# Nanobody Against a YqcC-like Domain: Guess the Effect of Each Edit

The target is a YqcC-like domain-containing protein from an unclassified *Halothiobacillus*, and the binder is a nanobody. No assay stands behind these pages: the structures and the effects on binding are all a model's predictions. Residues are numbered sequentially along each chain as shown.

Target sequence: MGGAIMASKTPSASELFSLLDEIAHILREIGLNTERPTDAAMASTAPFCFDTLAFHAWLEWVFLPRMQQTIEQERNLAAPCNIAPLAEYQFATYAEPTHHLLALLTELDTQINAYFHLPMENQK

Starting nanobody sequence: EVKLVESGGGLVQPGGSLRLSCAASGSSVRISYMGWYRQTPGKQRDLVADITRRGSARYGDSVKGRFTISRDNTKNTVYLQMNSLKPEDTAVYYCYGYVNPDRDYWGQGTQVTVSS

The two are predicted to dock like this:
Amino acid sequence: MGGAIMASKTPSASELFSLLDEIAHILREIGLNTERPTDAAMASTAPFCFDTLAFHAWLEWVFLPRMQQTIEQERNLAAPCNIAPLAEYQFATYAEPTHHLLALLTELDTQINAYFHLPMENQK
Amino acid sequence: EVKLVESGGGLVQPGGSLRLSCAASGSSVRISYMGWYRQTPGKQRDLVADITRRGSARYGDSVKGRFTISRDNTKNTVYLQMNSLKPEDTAVYYCYGYVNPDRDYWGQGTQVTVSS
């Protein structure tokens, strides 16, 4: 079985779920997990719920579950995933050690876009 | 329902070793990450170790270098190899499993006693 590593550029759904698990794990590890927000706060129409949720709460309660559901239900994304630049901007003022979390979100952008056959967005 | 079943606890002399196992019984639910916490009477449960499905492991400071966590995803089972045991490792050890997005599961605990 020497050919197991060929054509590994498109991740499987299982590999994406494992990456989402890593992100959920590190949020708890560094103390950025929260209590569940209200349904009203999570239903905000502002981008990333910026008017009602801290960025890390939006990640935990809106972004991660929605992405998991999208993959589980085999739905399409409307646009490429490009969460890492936003995360880098938001985490700049965090006291918590977010460098590994940012690295995982950067990997997530790459893996999600490869999975859905979408172009990688600008890295800035 | 996820049911976590621990095994492998017991009495051991200082410097000895034990291996704990924890299996998710009767469940097809994908366990996001698994681990072990320990508790002594009157204190909070402290992280001993946990491990993600990708194998990223994390350890409490007091056990680094002595304990090793591993995971078999096909069996939904986590293992804790405890070496160079000390009396302060005496505690009830609880298996812990997390299922995204916010479900926590705990085992009933297994006693580990390190004494002469």

The starting design is modelled against a helical surface of the target, using all three of its CDR loops. In CDR1, Arg30 packs on target Phe17 and forms a salt bridge with target Asp21, Ser32 hydrogen-bonds to the same Asp21, and Tyr33 reaches target His25 and Arg28. In CDR2, Thr52 and Ser56 hydrogen-bond to target Glu22, Asp50 to target His25, and Arg54 pairs with target Glu107, while Arg58 lies over target His25 and Glu29. In CDR3, Tyr96 hydrogen-bonds to target Arg28, Asn100 to target Asp21, and Asp102 rests against target Trp61.

## Trial 1: S32N + S56H

What happens when Ser32 in CDR1 becomes asparagine and Ser56 in CDR2 becomes histidine?

The pair ranks far lower than the starting design, so neither edit is kept. Before the change, Ser32 hydrogen-bonds to and packs on target Asp21, and Ser56 hydrogen-bonds to target Glu22. Afterwards the model finds no placement it trusts, so there are no new contacts to compare. Both replacements are larger than serine, and crowding is a possible reason, though the trial can't say which edit matters.

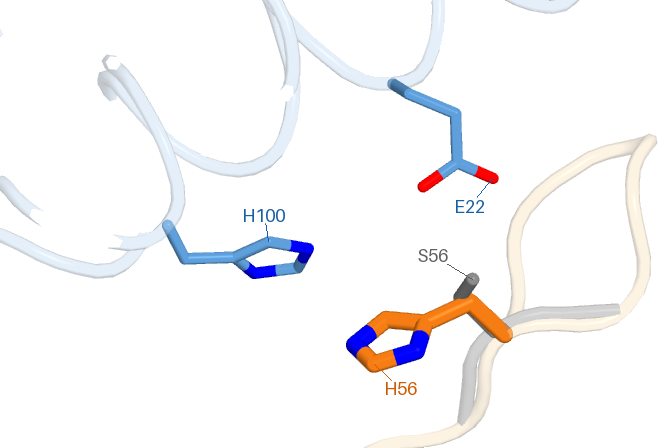
Close-up of S56H laid onto the earlier design's pose, with the old side chain gray, the new one orange and target residues Glu22 and His100 blue. Only one of the repeated predictions is pictured each time, with dashes for its possible hydrogen bonds; the text follows the consensus of the predictions, so the two can differ.

## Trial 2: T52H + Y98W

Does histidine at position 52 in CDR2, together with tryptophan at position 98 in CDR3, help or hurt?

It is expected to hurt badly, and the working design stays as it was. Thr52 starts with a hydrogen bond to target Glu22 and packing on target Glu22 and His25; Tyr98 only grazes target Arg28. With both edits the modelled complex loses any reliable pose. Thr52 has more contact to lose, which makes it the likelier culprit, but the two effects are not separated.

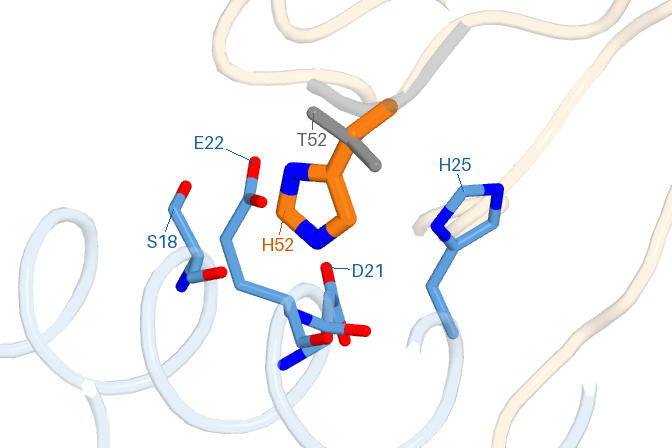
Close-up of T52H laid onto the earlier design's pose, with target residues Ser18, Asp21, Glu22 and His25.

## Trial 3: R54I

How does the design respond when Arg54 in CDR2 becomes isoleucine?

The modelled interaction gets much weaker, and Arg54 stays. This arginine packs on target Ser18, Leu19 and Glu22 and forms a salt bridge with target Glu107. Isoleucine leaves the model without a pose it can commit to. The likely reason is charge: isoleucine can fill space, but it cannot pair with an acidic residue.

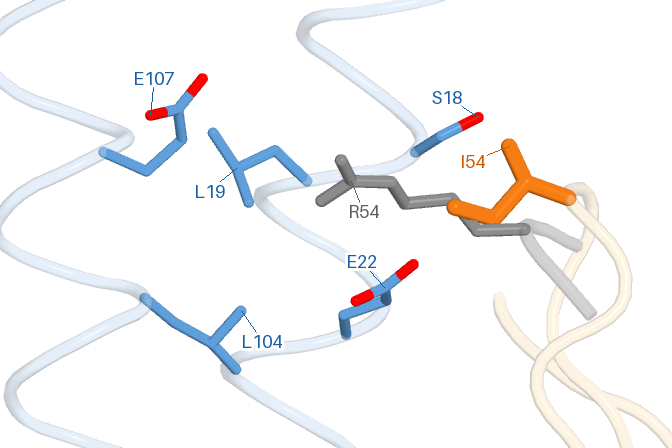
Close-up of R54I, with target residues Ser18, Leu19, Glu22, Leu104 and Glu107.

## Trial 4: R30Y + Y33R

What if CDR1 takes tyrosine at position 30 and arginine at position 33?

By the score this version is far inferior, and both edits are dropped. Arg30 had packed on target Phe17 and paired with target Asp21, while Tyr33 had packed on target His25 and hydrogen-bonded to target Arg28. No dependable arrangement replaces them. One plausible reason is that the new arginine would bring positive charge towards target Arg28, just as position 30 gives up the charge that suited Asp21.

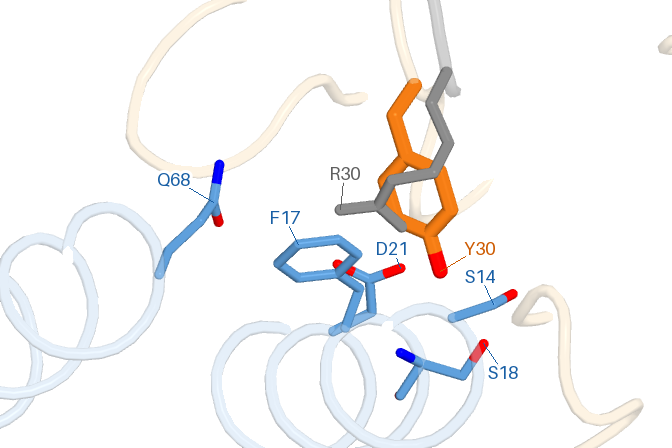
Close-up of R30Y laid onto the earlier design's pose, with target residues Ser14, Phe17, Ser18, Asp21 and Gln68.

## Trial 5: R58D + N100H

Can aspartate at position 58 in CDR2 and histidine at position 100 in CDR3 improve matters?

Yes: the pair ranks higher, and both edits are carried forward. Arg58 had packed on target His25 and Glu29; Asp58 still packs on Glu29, though its negative charge now sits near another. Asn100 gives up its hydrogen bond to target Asp21, while His100 packs on target Ala24, Glu60 and Leu64 and hydrogen-bonds to the backbone of Glu60. Binder Asp102 also gains a salt bridge with target Arg36. The wider reach of histidine's ring probably contributes, but the gain belongs to the pair.

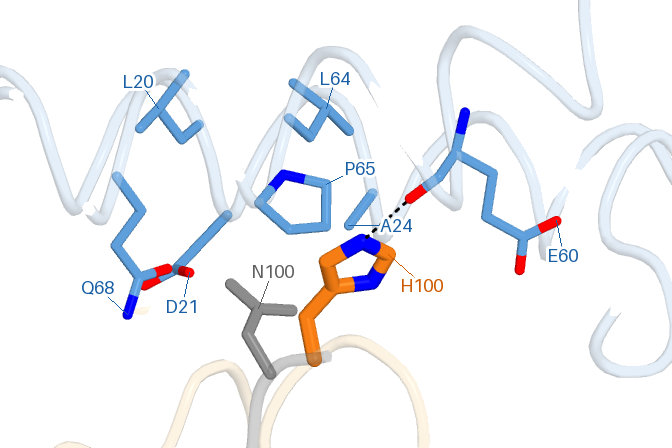
Close-up of N100H, with target residues Leu20, Asp21, Ala24, Glu60, Leu64, Pro65 and Gln68.

## Trial 6: Y33W

Is tryptophan a better or worse occupant than tyrosine at position 33 in CDR1?

Better: the modelled interaction gets stronger, and Trp33 joins the working design. In the previous version Tyr33 packs on target His25 and Arg28. Trp33 packs on target Ala24 and His25 instead. As this is a single edit, the gain is its own, and the larger aromatic surface is a reasonable explanation.

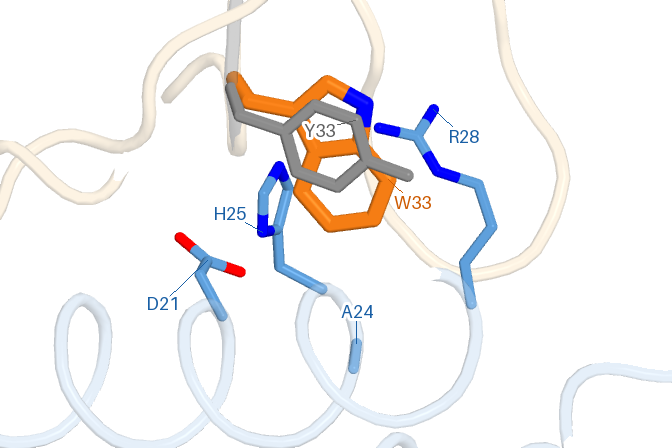
Close-up of Y33W, with target residues Asp21, Ala24, His25 and Arg28.

## Trial 7: G55E

What does a glutamate do in place of Gly55 in CDR2?

Almost nothing: the score is about the same, and the working design keeps its glycine. Gly55 merely brushes target Glu22, and Glu55 finds no lasting partner on the target. Elsewhere, Trp33 now packs on target Arg28, Asp50 packs on target His25 and Asp58 packs on target Glu29, while Asp58 loses its salt bridge with Arg28. These small shifts may roughly cancel.

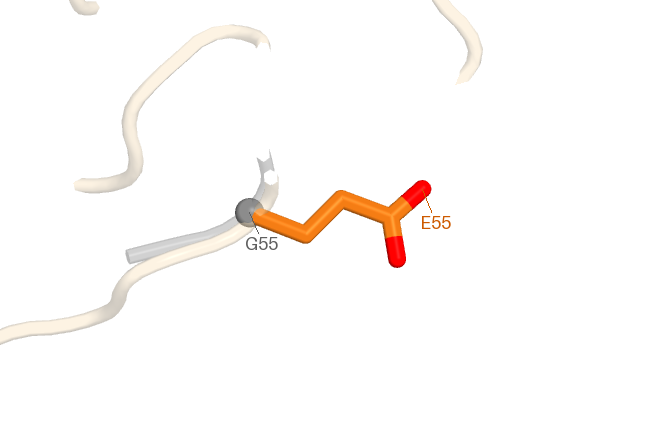
Close-up of G55E, with no target residue close enough to be drawn.

## Trial 8: T52N + P101F

How do asparagine at position 52 in CDR2 and phenylalanine at position 101 in CDR3 fare together?

They rank far below the working design, and neither is retained. Thr52 had hydrogen-bonded to target Glu22 and packed on Glu22 and His25; Pro101 had packed on target Trp61 and Pro65. The model no longer settles on a credible pose. Phenylalanine is much bulkier than proline and may not fit, but asparagine could be equally to blame.

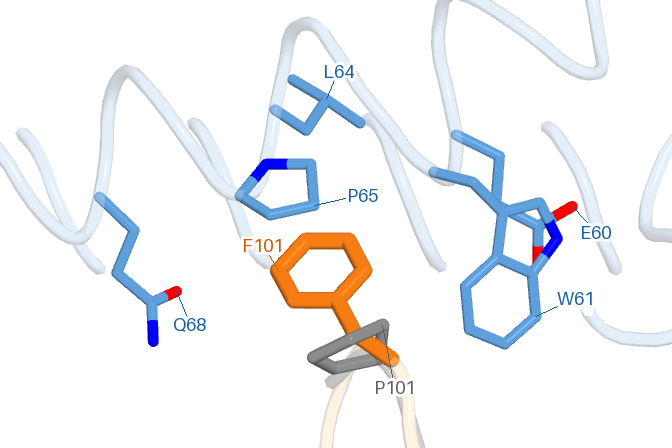
Close-up of P101F, with target residues Glu60, Trp61, Leu64, Pro65 and Gln68.

## Trial 9: R30S + S32K

What if CDR1 loses its arginine at position 30, which becomes serine, and gains a lysine at position 32?

This is predicted to hurt severely, and both edits are discarded. Arg30 had packed on target Phe17, paired with target Asp21 and hydrogen-bonded to target Gln68, while Ser32 had hydrogen-bonded to Asp21. The new version has no trustworthy pose. Moving the positive charge two positions along apparently does not replace what Arg30 does, though either edit could be the cause.

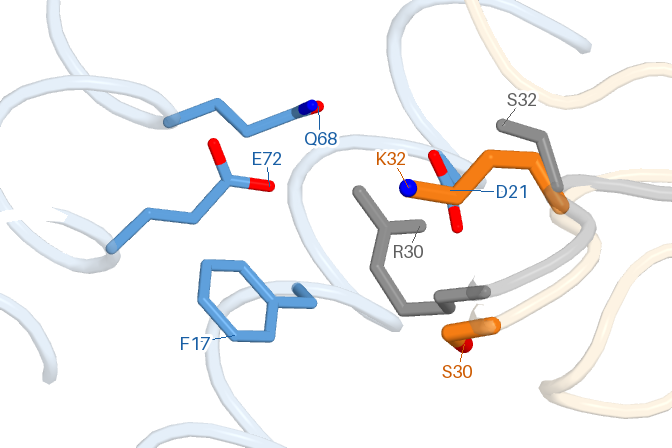
Close-up of R30S and S32K laid onto the earlier design's pose, with target residues Phe17, Asp21, Gln68 and Glu72.

## Trial 10: D58L + D104E

Position 58 in CDR2 now becomes leucine, and position 104 in CDR3 becomes glutamate. Up or down?

Up: the double edit is superior by the score, and both changes are carried forward. Asp58 had a salt bridge with target Arg28; Leu58 packs on target His25, Arg28 and Glu29 instead. Trp33 also gains packing on Arg28. Position 104 has no steady contact with the target before or after, so the contacts point to Leu58, whose apolar side chain suits packing. Even so, the trial does not isolate it.

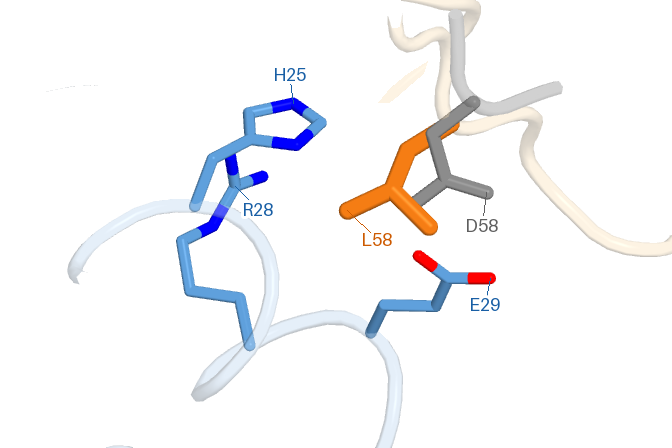
Close-up of D58L, with target residues His25, Arg28 and Glu29.

## Trial 11: L58Q

Would glutamine serve as well as leucine at position 58?

The prediction is a firm no: the design ranks far lower, and Leu58 remains. Its packing on target His25, Arg28 and Glu29 gives way to a complex the model cannot place with confidence. Glutamine offers neither leucine's apolar surface nor the charge that let aspartate pair with Arg28, which may be why it fails here.

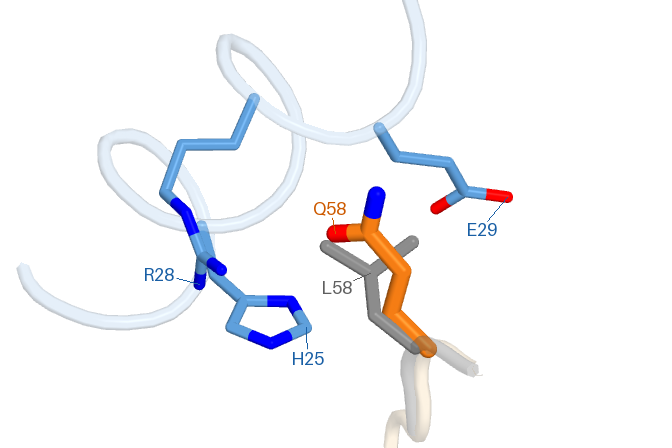
Close-up of L58Q laid onto the earlier design's pose, with target residues His25, Arg28 and Glu29.

## Trial 12: S32N

What does asparagine do at position 32 in CDR1 when it is the only edit?

The modelled interaction becomes far weaker, and Ser32 stays. Yet the listed contacts are unchanged: serine and asparagine both hydrogen-bond to target Asp21 and pack on it. The contacts therefore don't explain the drop. Asparagine's extra size might be a strain, but nothing here shows it.

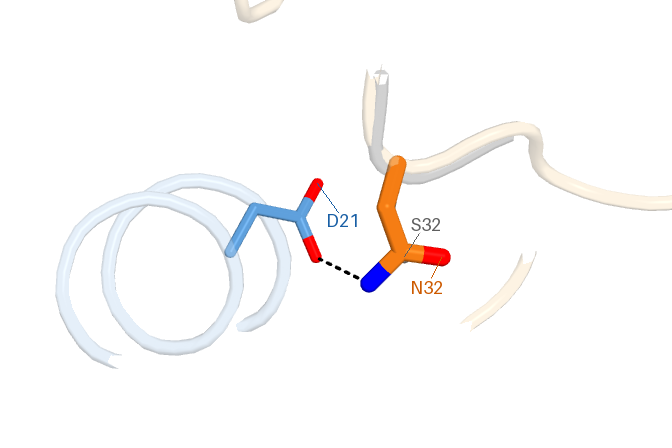
Close-up of S32N, with target residue Asp21.

## Trial 13: T52G + H100N

Can glycine at position 52 in CDR2 and asparagine at position 100 in CDR3 hold the interface?

Not according to the model, which ranks the pair far lower; both are rejected. Thr52 had hydrogen-bonded to target Glu22 and packed on Glu22 and His25, whereas Gly52 scarcely meets either. His100 had packed on target Ala24 and Glu60 and hydrogen-bonded to the Glu60 backbone; Asn100 hydrogen-bonds to target Asp21 instead. Ser56 also loses its hydrogen bond to Glu22. Glycine has no side chain to make threonine's contacts, but the damage is shared between two edits.

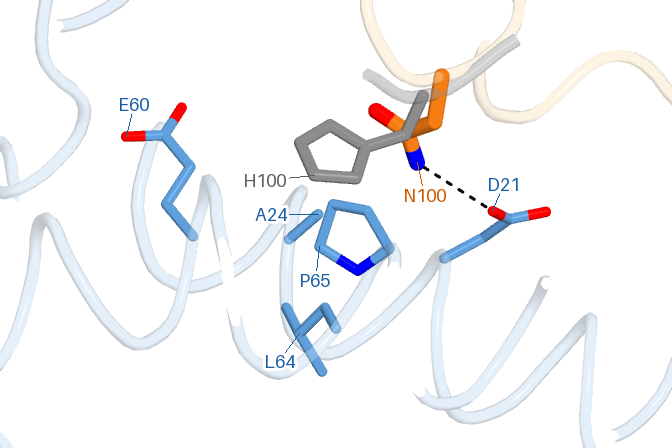
Close-up of H100N, with target residues Asp21, Ala24, Glu60, Leu64 and Pro65.

## Trial 14: S32N + R54K

Does lysine work at position 54 in CDR2, with asparagine at position 32 in CDR1?

The combination is far inferior by the score, and the working design is unchanged. Asn32 keeps serine's contacts with target Asp21. Lys54 still packs on target Ser18 and Glu22, but the salt bridge with target Glu107 disappears, and His100 loses its packing on target Ala24 and Glu60. The missing salt bridge may add to the harm. However, S32N alone already brings a large drop, so lysine's share is unknown.

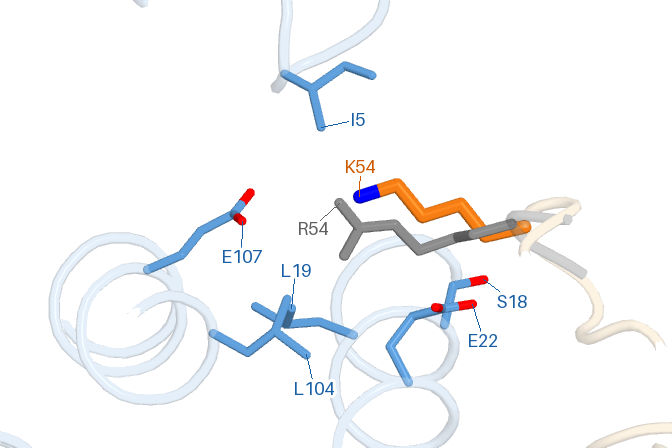
Close-up of R54K, with target residues Ile5, Ser18, Leu19, Glu22, Leu104 and Glu107.

## Trial 15: S32D

And aspartate at position 32 in CDR1?

It is expected to hurt a great deal, so serine stays again. Ser32 hydrogen-bonds to target Asp21; Asp32 still packs against that residue but loses the hydrogen bond and sets one negative charge beside another. Repulsion is a natural explanation, though not a complete account of this position, since uncharged asparagine also does badly.

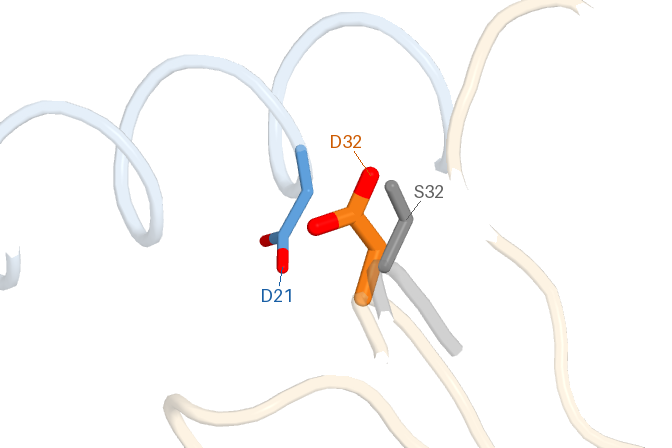
Close-up of S32D, with target residue Asp21.

## Trial 16: D50T + T52K

What follows when two CDR2 residues change together, Asp50 to threonine and Thr52 to lysine?

The score falls a long way, and neither edit is adopted. Asp50 had hydrogen-bonded to target His25 and formed a salt bridge with target Arg28; Thr52 had hydrogen-bonded to target Glu22 and packed on Glu22 and His25. No convincing pose survives. Threonine cannot supply the negative charge that faced Arg28, a likely part of the loss, but lysine's part cannot be separated.

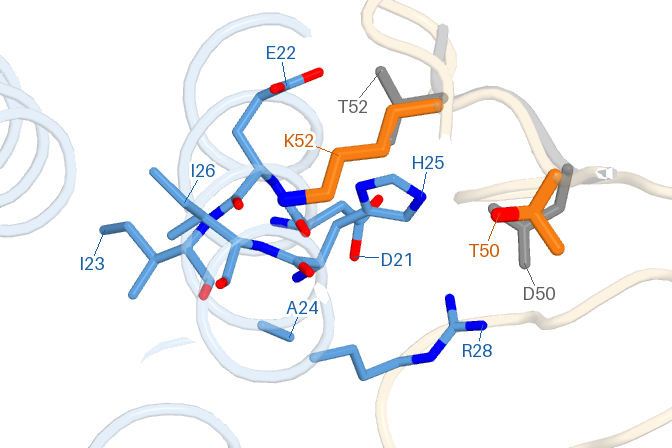
Close-up of T52K and D50T laid onto the earlier design's pose, with target residues Asp21, Glu22, Ile23, Ala24, His25, Ile26 and Arg28.

## Trial 17: D50S + H100Y

Now serine replaces Asp50 in CDR2 and tyrosine replaces His100 in CDR3. Is that a gain?

No, the pair ranks lower, though the fall is less severe than the largest ones, and the working design stands. Ser50 keeps the hydrogen bond to target His25 but loses the salt bridge with target Arg28. Tyr100 keeps the hydrogen bond to the Glu60 backbone and packs on target Ala24, Leu64 and Pro65. Tyr98 gains contact with Arg28, while Pro101 stops packing on target Trp61. The lost charge pairing at position 50 is the most visible cost, but the blame is not settled.

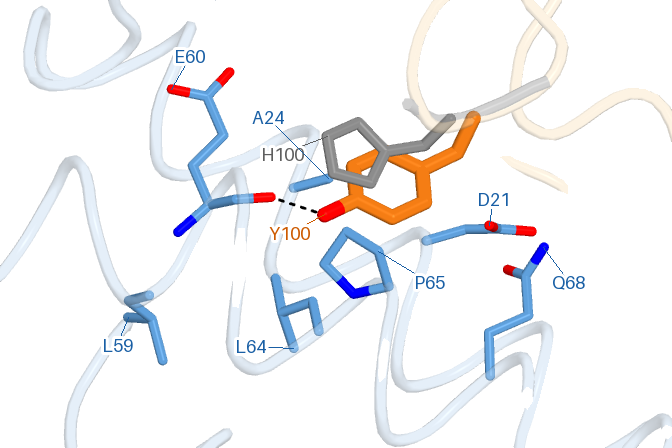
Close-up of H100Y, with target residues Asp21, Ala24, Leu59, Glu60, Leu64, Pro65 and Gln68.

## Trial 18: W33Y

Finally, what does tyrosine do at position 33 in the current working design?

It weakens the modelled interaction, and Trp33 is retained. Trp33 packs on target Ala24, His25 and Arg28. Tyr33 packs on His25 and Arg28 and adds a hydrogen bond to Arg28, but no longer packs on Ala24. The extra hydrogen bond evidently doesn't make up the difference in the model, perhaps because tyrosine has less aromatic surface.

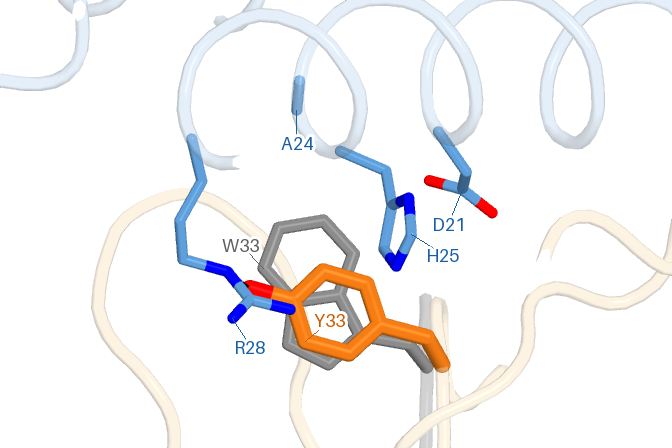
Close-up of W33Y, with target residues Asp21, Ala24, His25 and Arg28.

## The Final Design

The overall best is the working design from trial 10, which carries Y33W + R58L + N100H + D104E relative to the start. It ranks far higher than the starting design, and its predicted interface is confident.

Final nanobody sequence: EVKLVESGGGLVQPGGSLRLSCAASGSSVRISWMGWYRQTPGKQRDLVADITRRGSALYGDSVKGRFTISRDNTKNTVYLQMNSLKPEDTAVYYCYGYVHPDREYWGQGTQVTVSS

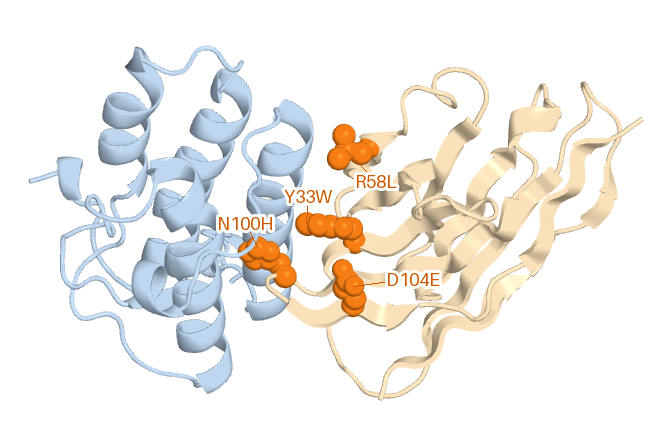
The whole final complex, with the target pale blue, the binder pale orange and the side chains that differ from the start shown as orange spheres.

## What This Target Wants From a Binder

The predictions favor a binder that matches the charges on this helical surface and packs closely between them. The clearest evidence comes from single edits. Position 33 favors a broad aromatic: tryptophan outranks tyrosine in both directions, over target Ala24 and His25. Position 32 favors serine beside target Asp21; asparagine and aspartate each cost a lot, and the contacts explain only part of that. Position 54 favors arginine, which pairs with target Glu107, over isoleucine; lysine was never tested alone. Position 58 favors leucine over glutamine, packing on target His25, Arg28 and Glu29.

Other preferences rest on paired edits and are less certain. Arg30 appears valuable for its positive charge near target Asp21, and Asp50 for its negative charge near target Arg28. Thr52, small enough to pack yet able to hydrogen-bond to target Glu22, is part of every losing pair that replaces it. At position 100, histidine appears in the improved designs and reaches target Ala24 and Glu60, while tyrosine keeps similar contacts and remains an open question.

What to avoid, on these predictions, is negative charge beside Asp21, loss of the arginine that meets Glu107, and a polar, uncharged side chain at position 58. Position 55 seems indifferent to glutamate, so edits are better spent where the side chain truly meets the target.